# Changing a minibinder for a YCII-related protein, residue by residue

The surface covered by this binder combines a helical face, the strand beside it and nearby loops, with a mix of hydrophobic, polar and charged side chains. It belongs to a YCII-related domain-containing protein from Actinomycetes, and the sequence here may be just one domain.

Target: MDDGAAHEPEEWVVLLHTPGPGVDGPIFGDPRFAHHRAFLQSMAERGWLVAAGPFGDAGAEGMTVLRVRGPGAAAEAKRLAEADQSVTQGLLTVRVRPWRVVSQAEPATS

Starting binder, 87 residues: SRRRAARYRGMTREELLAELDRLERIQRAAPRDPRVKREVVDRLNGMAEVLAERGLADSEPYDAEKLHPILVYIYIGYLREAAKLMR

The predicted pose of the binder on its target:
Amino acid sequence: MDDGAAHEPEEWVVLLHTPGPGVDGPIFGDPRFAHHRAFLQSMAERGWLVAAGPFGDAGAEGMTVLRVRGPGAAAEAKRLAEADQSVTQGLLTVRVRPWRVVSQAEPATS
Amino acid sequence: SRRRAARYRGMTREELLAELDRLERIQRAAPRDPRVKREVVDRLNGMAEVLAERGLADSEPYDAEKLHPILVYIYIGYLREAAKLMR
């Protein structure tokens, strides 16, 4: 029998970043990029950060995968991603997409 | 430190990319060792300073003790993309 302990489902959220309008210089040398690094650090500290990085075929674009748990956590992740000062100051745009993971490989043993 | 940056001055794009690959291997071989993380992050901070002199990276150093271990790989990845932009 269930002992009454709450079990919160995990939700996956994908962030897709592209350079903001009018951005024509190196993204990683722009002073505003420090805000994006701070955002990623905060996601990692919350235990939400699964993976992140630039695309190999378009390094100014990138993807971040978050896995969150708890009521309202996906909405909070969206709010924080949109509040990233690299986004609000126009260095990056972000598209936030819920992602239903239907298959996931197990880590290799030994 | 500024000694870490001096190490990377004069390196070619290819040498910096090879160094990043090596640092990634070192971190992956000992992912929970805080001494390894400190050494790797200190080297990455030095490389970032050199790339920043070329306008290719932000030079703000990470505090190696506060940096979450997952972000070491992200830092390497961002510096790799920055180094690819060297002429």
């Amino acid at each position: 029998m269930d002992d009454g302990a709450a079990h919160e489902p995990e939700e996956w959220v994908v962030l897709l970043h592209t350079p903001g309008p009018g951005v024509d210089g190196p993204i990683f040398g722009d002073p505003r990029f420090a805000h994006h690094r701070a955002f990623l650090q905060s996601m990692a500290e919350r235990g939400w950060l699964v993976a992140a990085g630039p695309f190999g075929d378009a390094g100014a674009e990138g993807m971040t995968v978050l896995r969150v748990r708890g009521p309202g956590a996906a909405a909070e992740a969206k709010r924080l991603a949109e509040a990233d000062q690299s986004v609000t100051q126009g260095l990056l745009t972000v598209r936030v997409r819920p992602w239903r993971v239907v298959s996931q490989a197990e880590p290799a043993t030994s | 430190s500024r000694r870490r940056a001096a190490r990377y001055r004069g390196m070619t794009r290819e040498e910096l990319l090879a160094e990043l690959d090596r640092l990634e291997r070192i971190q992956r071989a000992a992912p929970r060792d805080p001494r390894v993380k400190r050494e790797v992050v200190d080297r990455l901070n030095g490389m970032a300073e050199v790339l920043a002199e070329r306008g290719l990276a932000d030079s703000e150093p990470y505090d190696a003790e506060k940096l979450h271990p997952i972000l070491v790989y992200i830092y390497i990845g961002y510096l790799r993309e920055a180094a690819k932009l060297m002429r």

All structures and binding outcomes here are computed, not measured. Each mutant is made from the best binder so far, called the working design, and compared with it.

## p.Thr12Ser

What does serine do in place of the binder's Thr12, a loop residue with no stable target contact? The prediction is essentially unchanged, so the working design keeps threonine. Serine makes no lasting contact either, and the missing methyl group appears unimportant.

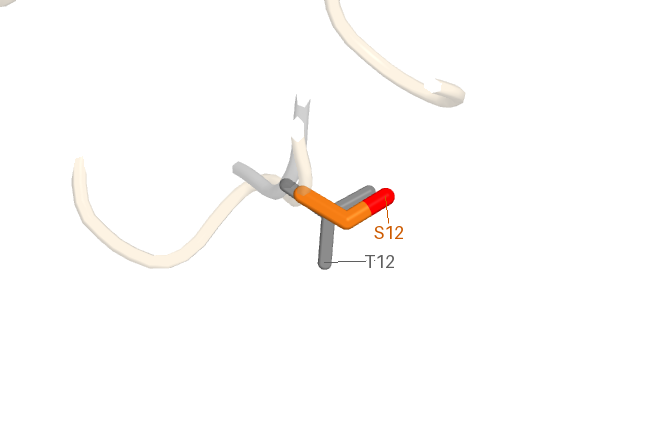
The p.Thr12Ser site, with the old side chain gray and the new one orange; target residues, blue in these close-ups, are too distant to appear. Dashes in these pictures mark polar contacts in a single prediction; the text follows the consensus of the predictions, so the two can differ.

## p.Leu71Asn

Leu71, in the binder's fourth helix, rests against the target's Leu40 and Gln41. Can asparagine take over? By the model, this mutant is less likely to bind, and it has no reliable placement. A polar amide is probably a poor partner for the target's leucine.

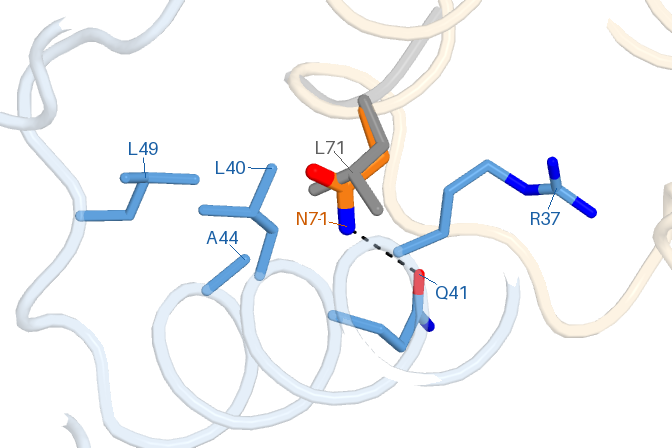
Binder change p.Leu71Asn beside target Leu40, Gln41 and Ala44.

## p.Leu56Tyr and p.Glu60Tyr

In the binder's loop, Leu56 grazes target Pro26, Phe28 and Gly29, while Glu60 makes a backbone hydrogen bond to target Arg37. What if both become tyrosine? The pair comes out behind in the prediction, with its position uncertain. The rings may crowd the loop, though either could be responsible.

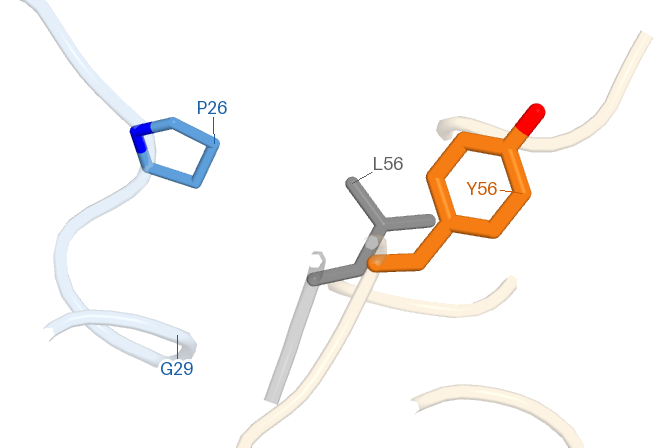
Binder change p.Leu56Tyr beside target Pro26 and Gly29.

## p.Ala57Leu and p.His68Asn

Binder Ala57 brushes target Phe28 and Gly29. Binder His68, just before the fourth helix, lies against target Ala44 and makes a backbone hydrogen bond to Gln41. How do leucine and asparagine fare here? The modelled interface deteriorates, and no dependable arrangement emerges. Added bulk at 57 or reduced reach at 68 might explain it.

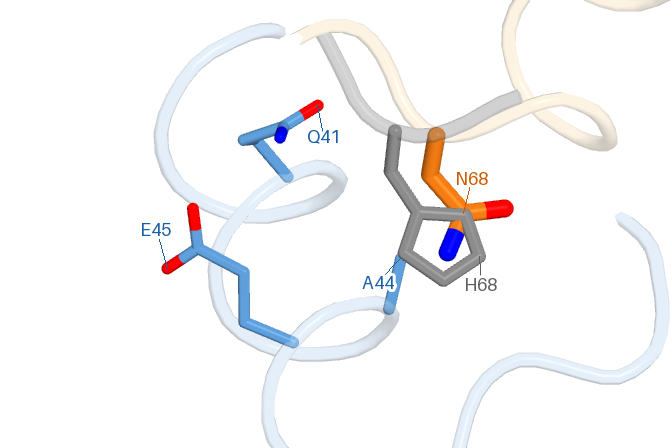
Binder change p.His68Asn beside target Gln41, Ala44 and Glu45.

## p.Leu71Asp

Could aspartate replace binder Leu71 against target Leu40 and Gln41? This mutant falls far behind in the prediction and cannot be placed with confidence. Burying a carboxylate beside a hydrocarbon means stripping away its water with little in return, a plausible source of the penalty.

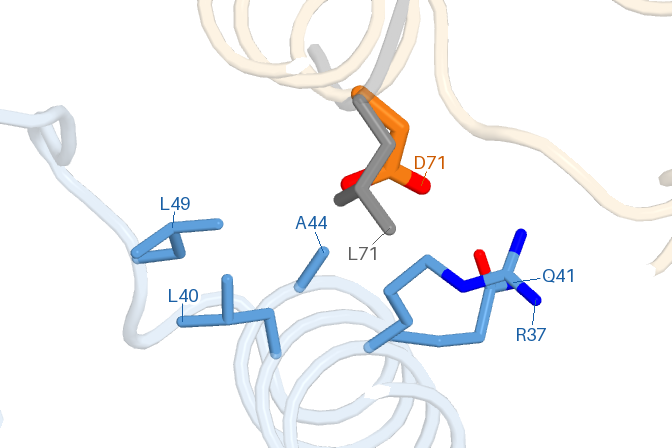
Binder change p.Leu71Asp, overlaid on the earlier design's pose, beside target Leu40, Gln41 and Ala44.

## p.Ala57Gly and p.His68Ser

What happens when binder Ala57, lightly touching target Phe28 and Gly29, shrinks to glycine, and binder His68, against target Gln41 and Ala44, shrinks to serine? Binding becomes much less likely, by the model, and the docking is unresolved. Glycine may loosen the loop and serine may fall short of the target, but their effects cannot be separated.

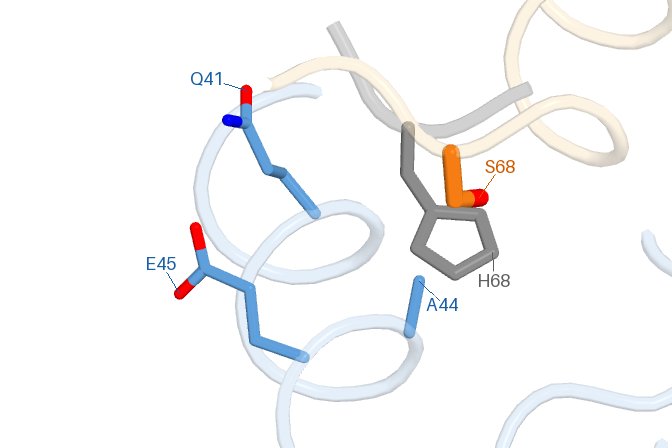
Binder change p.His68Ser beside target Gln41, Ala44 and Glu45.

## p.Leu71His

Does histidine suit the place where binder Leu71 meets target Leu40 and Gln41? The modelled interface deteriorates sharply, leaving no trustworthy pose. With asparagine and aspartate also behind, polarity seems to be the shared problem.

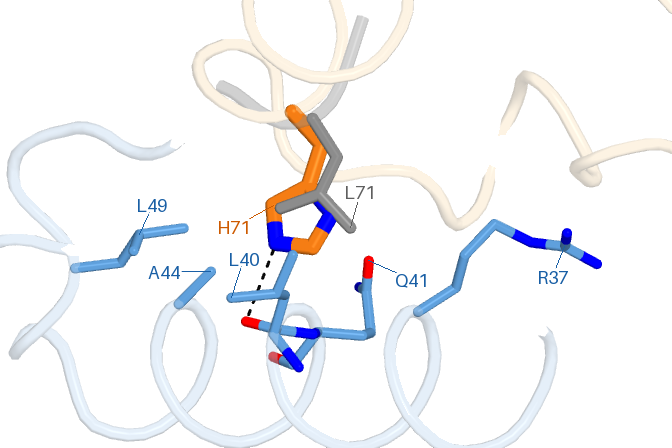
Binder change p.Leu71His beside target Leu40, Gln41 and Ala44.

## p.Tyr78Leu

Tyr78, further along the binder's fourth helix, nestles among target Phe28, Phe33, Leu40 and Pro54. Can leucine fill that role? It comes out behind in the prediction, without a settled position. Leucine is hydrophobic but probably lacks the broad, flat face needed to cover this cluster.

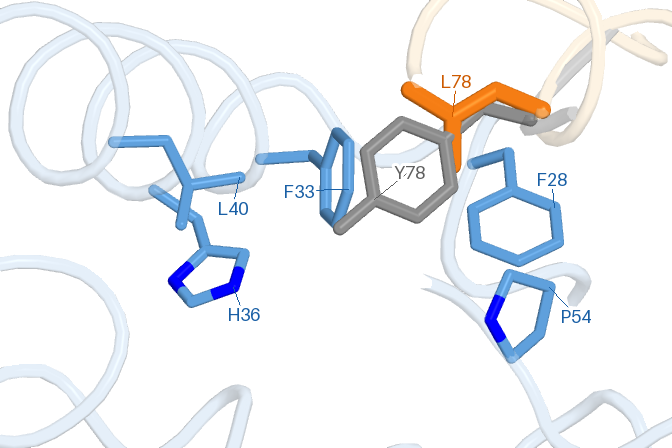
Binder change p.Tyr78Leu among target Phe28, Phe33, Leu40 and Pro54.

## p.Leu56Glu and p.Leu67Lys

Binder Leu56 skims target Pro26, Phe28 and Gly29, and binder Leu67, also in the loop, skims target Gln41. What if they become glutamate and lysine? The model finds this mutant far less likely to bind and gives no firm placement. Such light contacts explain little; the leucines may also support the loop's shape.

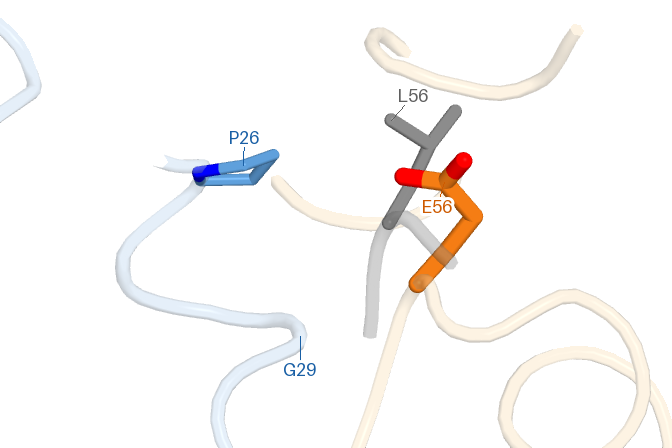
Binder change p.Leu56Glu beside target Pro26 and Gly29.

## p.Arg43Tyr

Arg43 sits in the binder's third helix and has no persistent target contact. What does tyrosine do there? It comes out ahead in the prediction, and the mutant becomes the working design. Tyr43 also stays clear of the target, so direct contacts do not explain the gain. An effect on the binder's own fold is possible.

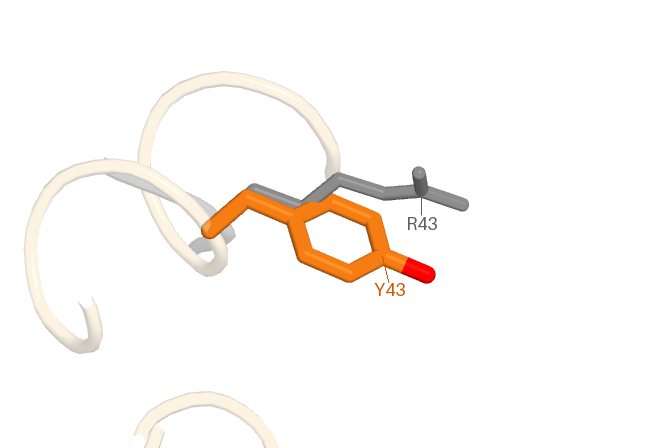
Binder change p.Arg43Tyr, with no target residue near enough to draw.

## p.Ile70Tyr

Binder Ile70, early in the fourth helix, leans on target Leu49. Is there room for tyrosine? The modelled interface deteriorates, and the binder's location becomes uncertain. A long, rigid ring may fit this spot less well than a compact aliphatic side chain.

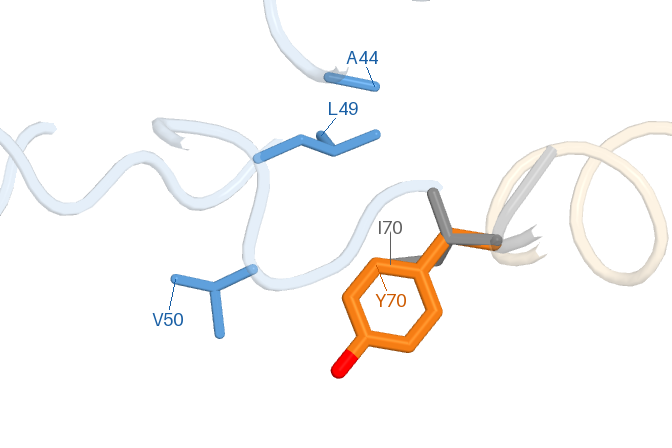
Binder change p.Ile70Tyr beside target Ala44, Leu49 and Val50.

## p.Leu56Gln

In the current working design, binder Leu56 presses on target Pro26 and shares a backbone hydrogen bond with Gly29. Can glutamine substitute? The mutant is less likely to bind, by the model. Gln56 loses both interactions and only grazes target Phe28 and Gly29. Leucine's nonpolar contact may be what holds this stretch of backbone in place.

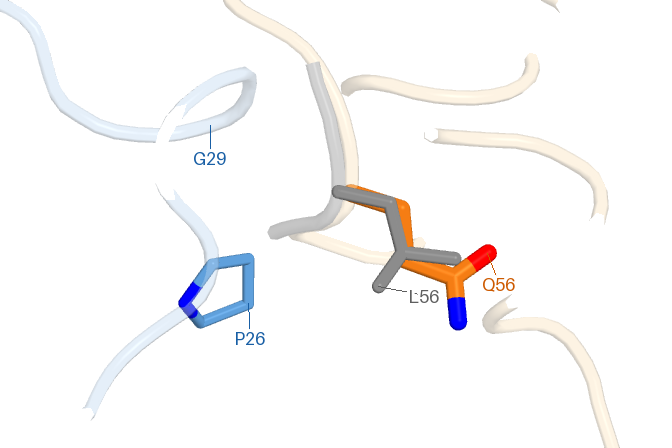
Binder change p.Leu56Gln beside target Pro26 and Gly29.

## p.His68Gln

How does glutamine compare with binder His68, which touches target Ala44 and makes a backbone hydrogen bond to Gln41? The modelled interface improves greatly, and this change is carried forward.

Gln68 keeps the bond and lies along target Gln41, Ala44 and Glu45. Binder Asp58 and Glu60 also gain contact with target Ala34. A long, flexible side chain with a polar tip seems to follow this helical surface well, perhaps settling the whole loop.

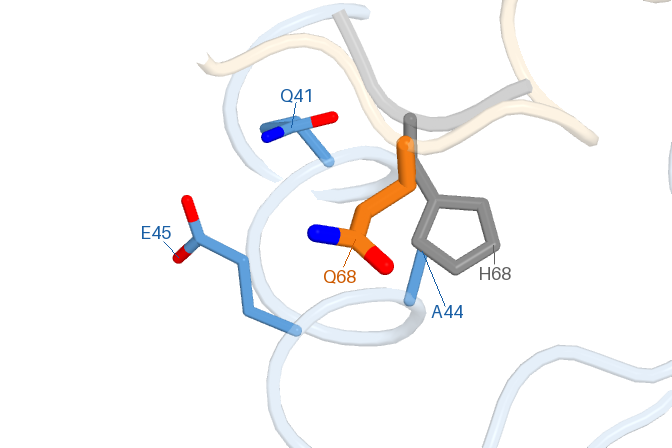
Binder change p.His68Gln beside target Gln41, Ala44 and Glu45.

## p.Asp58Glu and p.Glu81Tyr

Binder Asp58 forms a salt bridge with target Arg37, touches Ala34 and bonds backbone to backbone with Phe28. Binder Glu81, in the fourth helix, rests on target Phe28 and Pro54. What do glutamate and tyrosine bring? Together they come out far behind in the prediction.

The old interactions survive. Glu58 adds target Phe33, Tyr81 adds target Gly59, and binder Tyr62 gains a hydrogen bond to target Arg37. These contacts do not explain the setback, and neither change can be singled out.

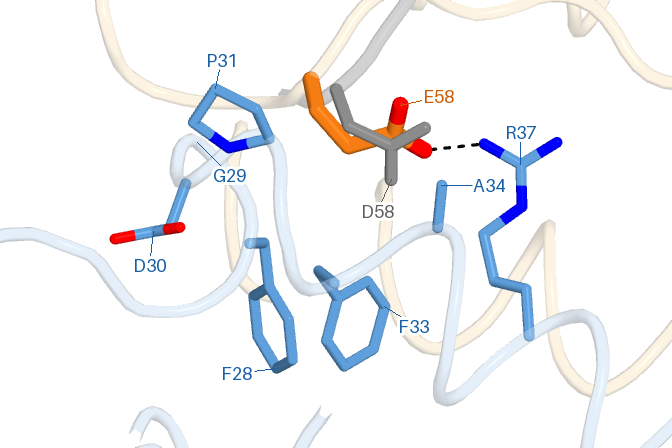
Binder change p.Asp58Glu beside target Phe28, Phe33, Ala34 and Arg37.

## p.Ile74Leu

Binder Ile74, in the fourth helix, sits against Ala52 on the target's strand. Does its isomer leucine behave differently? The two finish about level in the prediction, and isoleucine stays.

Leu74 adds target Leu40, and binder Tyr78 reaches target Arg37. However, binder Lys66 and Gln68 lose their backbone hydrogen bonds to target Gln41, and Gln68 no longer lies against it. Gains and losses may cancel.

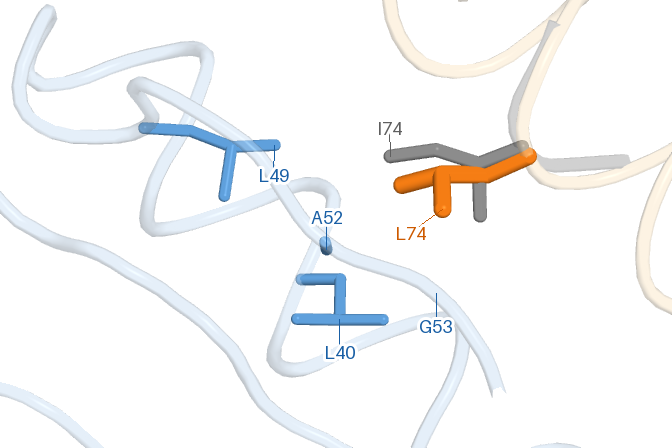
Binder change p.Ile74Leu beside target Leu40, Leu49 and Ala52.

## p.Gln68Asn

Binder Gln68 spans target Gln41, Ala44 and Glu45. What happens with asparagine, one methylene shorter? By the model, binding is much less likely. Asn68 keeps the backbone hydrogen bond to target Gln41 but packs only against Ala44, while binder Glu81 picks up target Gly59. Since the amide remains, lost reach is the likely cause.

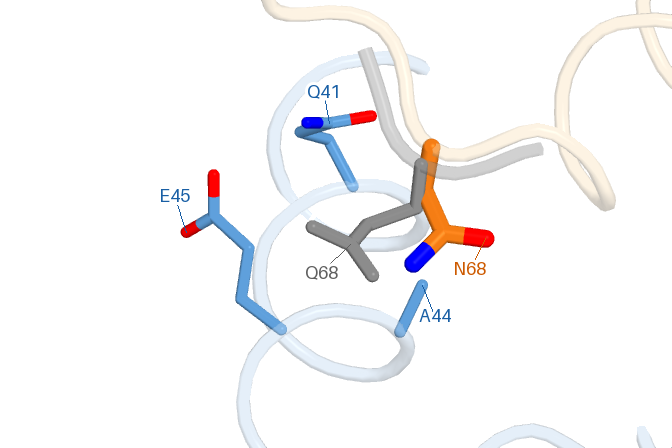
Binder change p.Gln68Asn beside target Gln41, Ala44 and Glu45.

## p.Ile70Glu

Can glutamate stand in for binder Ile70 against target Leu49? The modelled interface deteriorates badly, and no convincing complex forms. A charge is probably unwelcome on this hydrophobic patch. Taken with the tyrosine mutant, this suggests a preference for a compact, nonpolar residue.

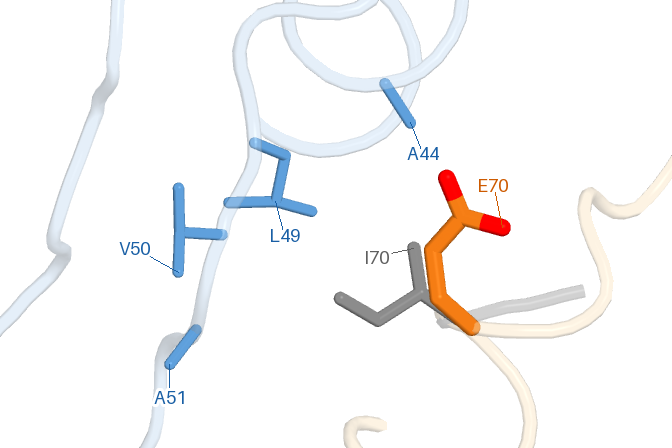
Binder change p.Ile70Glu beside target Ala44, Leu49 and Val50.

## p.Ala57Ile and p.Gln68Pro

Binder Ala57 only brushes target Phe28 and Gly29, while binder Gln68 covers target Gln41, Ala44 and Glu45. How do isoleucine and proline compare? This mutant comes out behind in the prediction.

Ile57 gains no contact. Pro68 touches target Gln41 and Ala44 but misses Glu45, and the backbone hydrogen bonds from binder positions 66 and 68 to Gln41 disappear. Proline's short reach and missing backbone NH may contribute, though isoleucine could share responsibility.

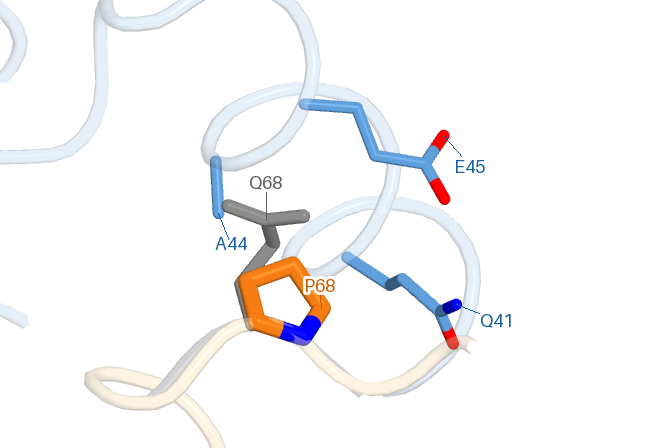
Binder change p.Gln68Pro beside target Gln41, Ala44 and Glu45.

## p.Leu71Met and p.Tyr78Phe

Binder Leu71 meets target Leu40 and Gln41, and binder Tyr78 meets target Phe28, Phe33, Leu40 and Pro54. What about methionine and phenylalanine? The mutant is more likely to bind, by the model, and becomes the working design.

Both retain the old partners, with Met71 adding target Ala44 and Phe78 adding target Arg37. Binder Tyr62 and Leu67 now pack against target Gln41, and binder Ile74 reaches target Leu49. Binder Lys66 and Gln68 lose their backbone bonds to Gln41, and Gln68 its packing there. Closer nonpolar packing may outweigh those losses, but neither change can be credited alone.

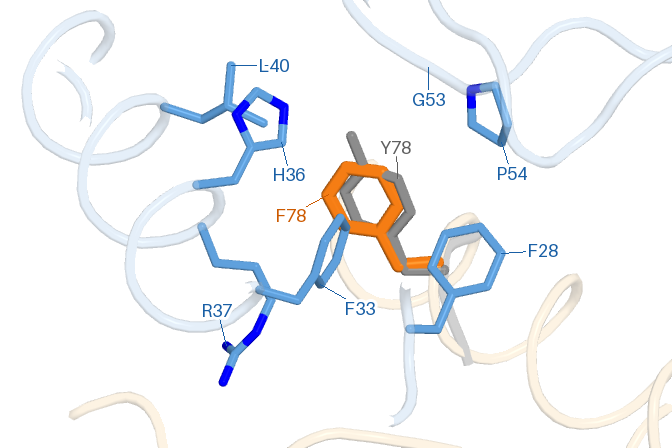
Binder change p.Tyr78Phe among target Phe28, Phe33, Arg37, Leu40 and Pro54.

## The resulting design

The best design overall carries p.Arg43Tyr, p.His68Gln, p.Leu71Met and p.Tyr78Phe. It comes out far ahead of the start in the prediction, with a confidently modelled interface.

Final binder: SRRRAARYRGMTREELLAELDRLERIQRAAPRDPRVKREVVDYLNGMAEVLAERGLADSEPYDAEKLQPIMVYIYIGFLREAAKLMR

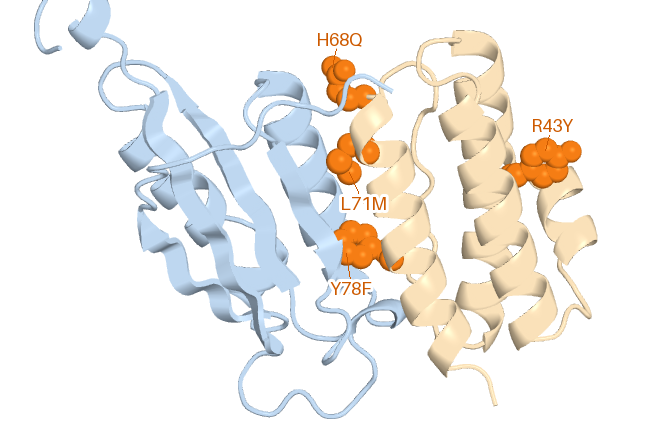
The final complex, with the target pale blue, the binder pale orange and side chains that differ from the start as orange spheres.

## What this target wants from a binder

The predictions favor a hydrophobic face on the binder's fourth helix. That means isoleucine at 70 against target Leu49, isoleucine or leucine at 74 against Ala52, and leucine or methionine at 71 against Leu40 and Gln41. At 78 they favor an aromatic ring among target Phe28, Phe33, Leu40 and Pro54. Binder Glu81 and Leu85 extend this face to target Phe28, Pro54 and Pro26.

In the loop, they favor leucine at 56 beside target Gly29 and glutamine at 68 over target Ala44. Binder Asp58, Glu60 and Tyr62 gather around target Arg37, with Asp58 supplying the salt bridge, although none is tested alone. Away from the interface, tyrosine is preferred to arginine at 43.

The modelled results argue against polar or charged side chains at binder positions 56, 70 and 71, a bulky ring at 70, short side chains at 68 and loss of the ring at 78.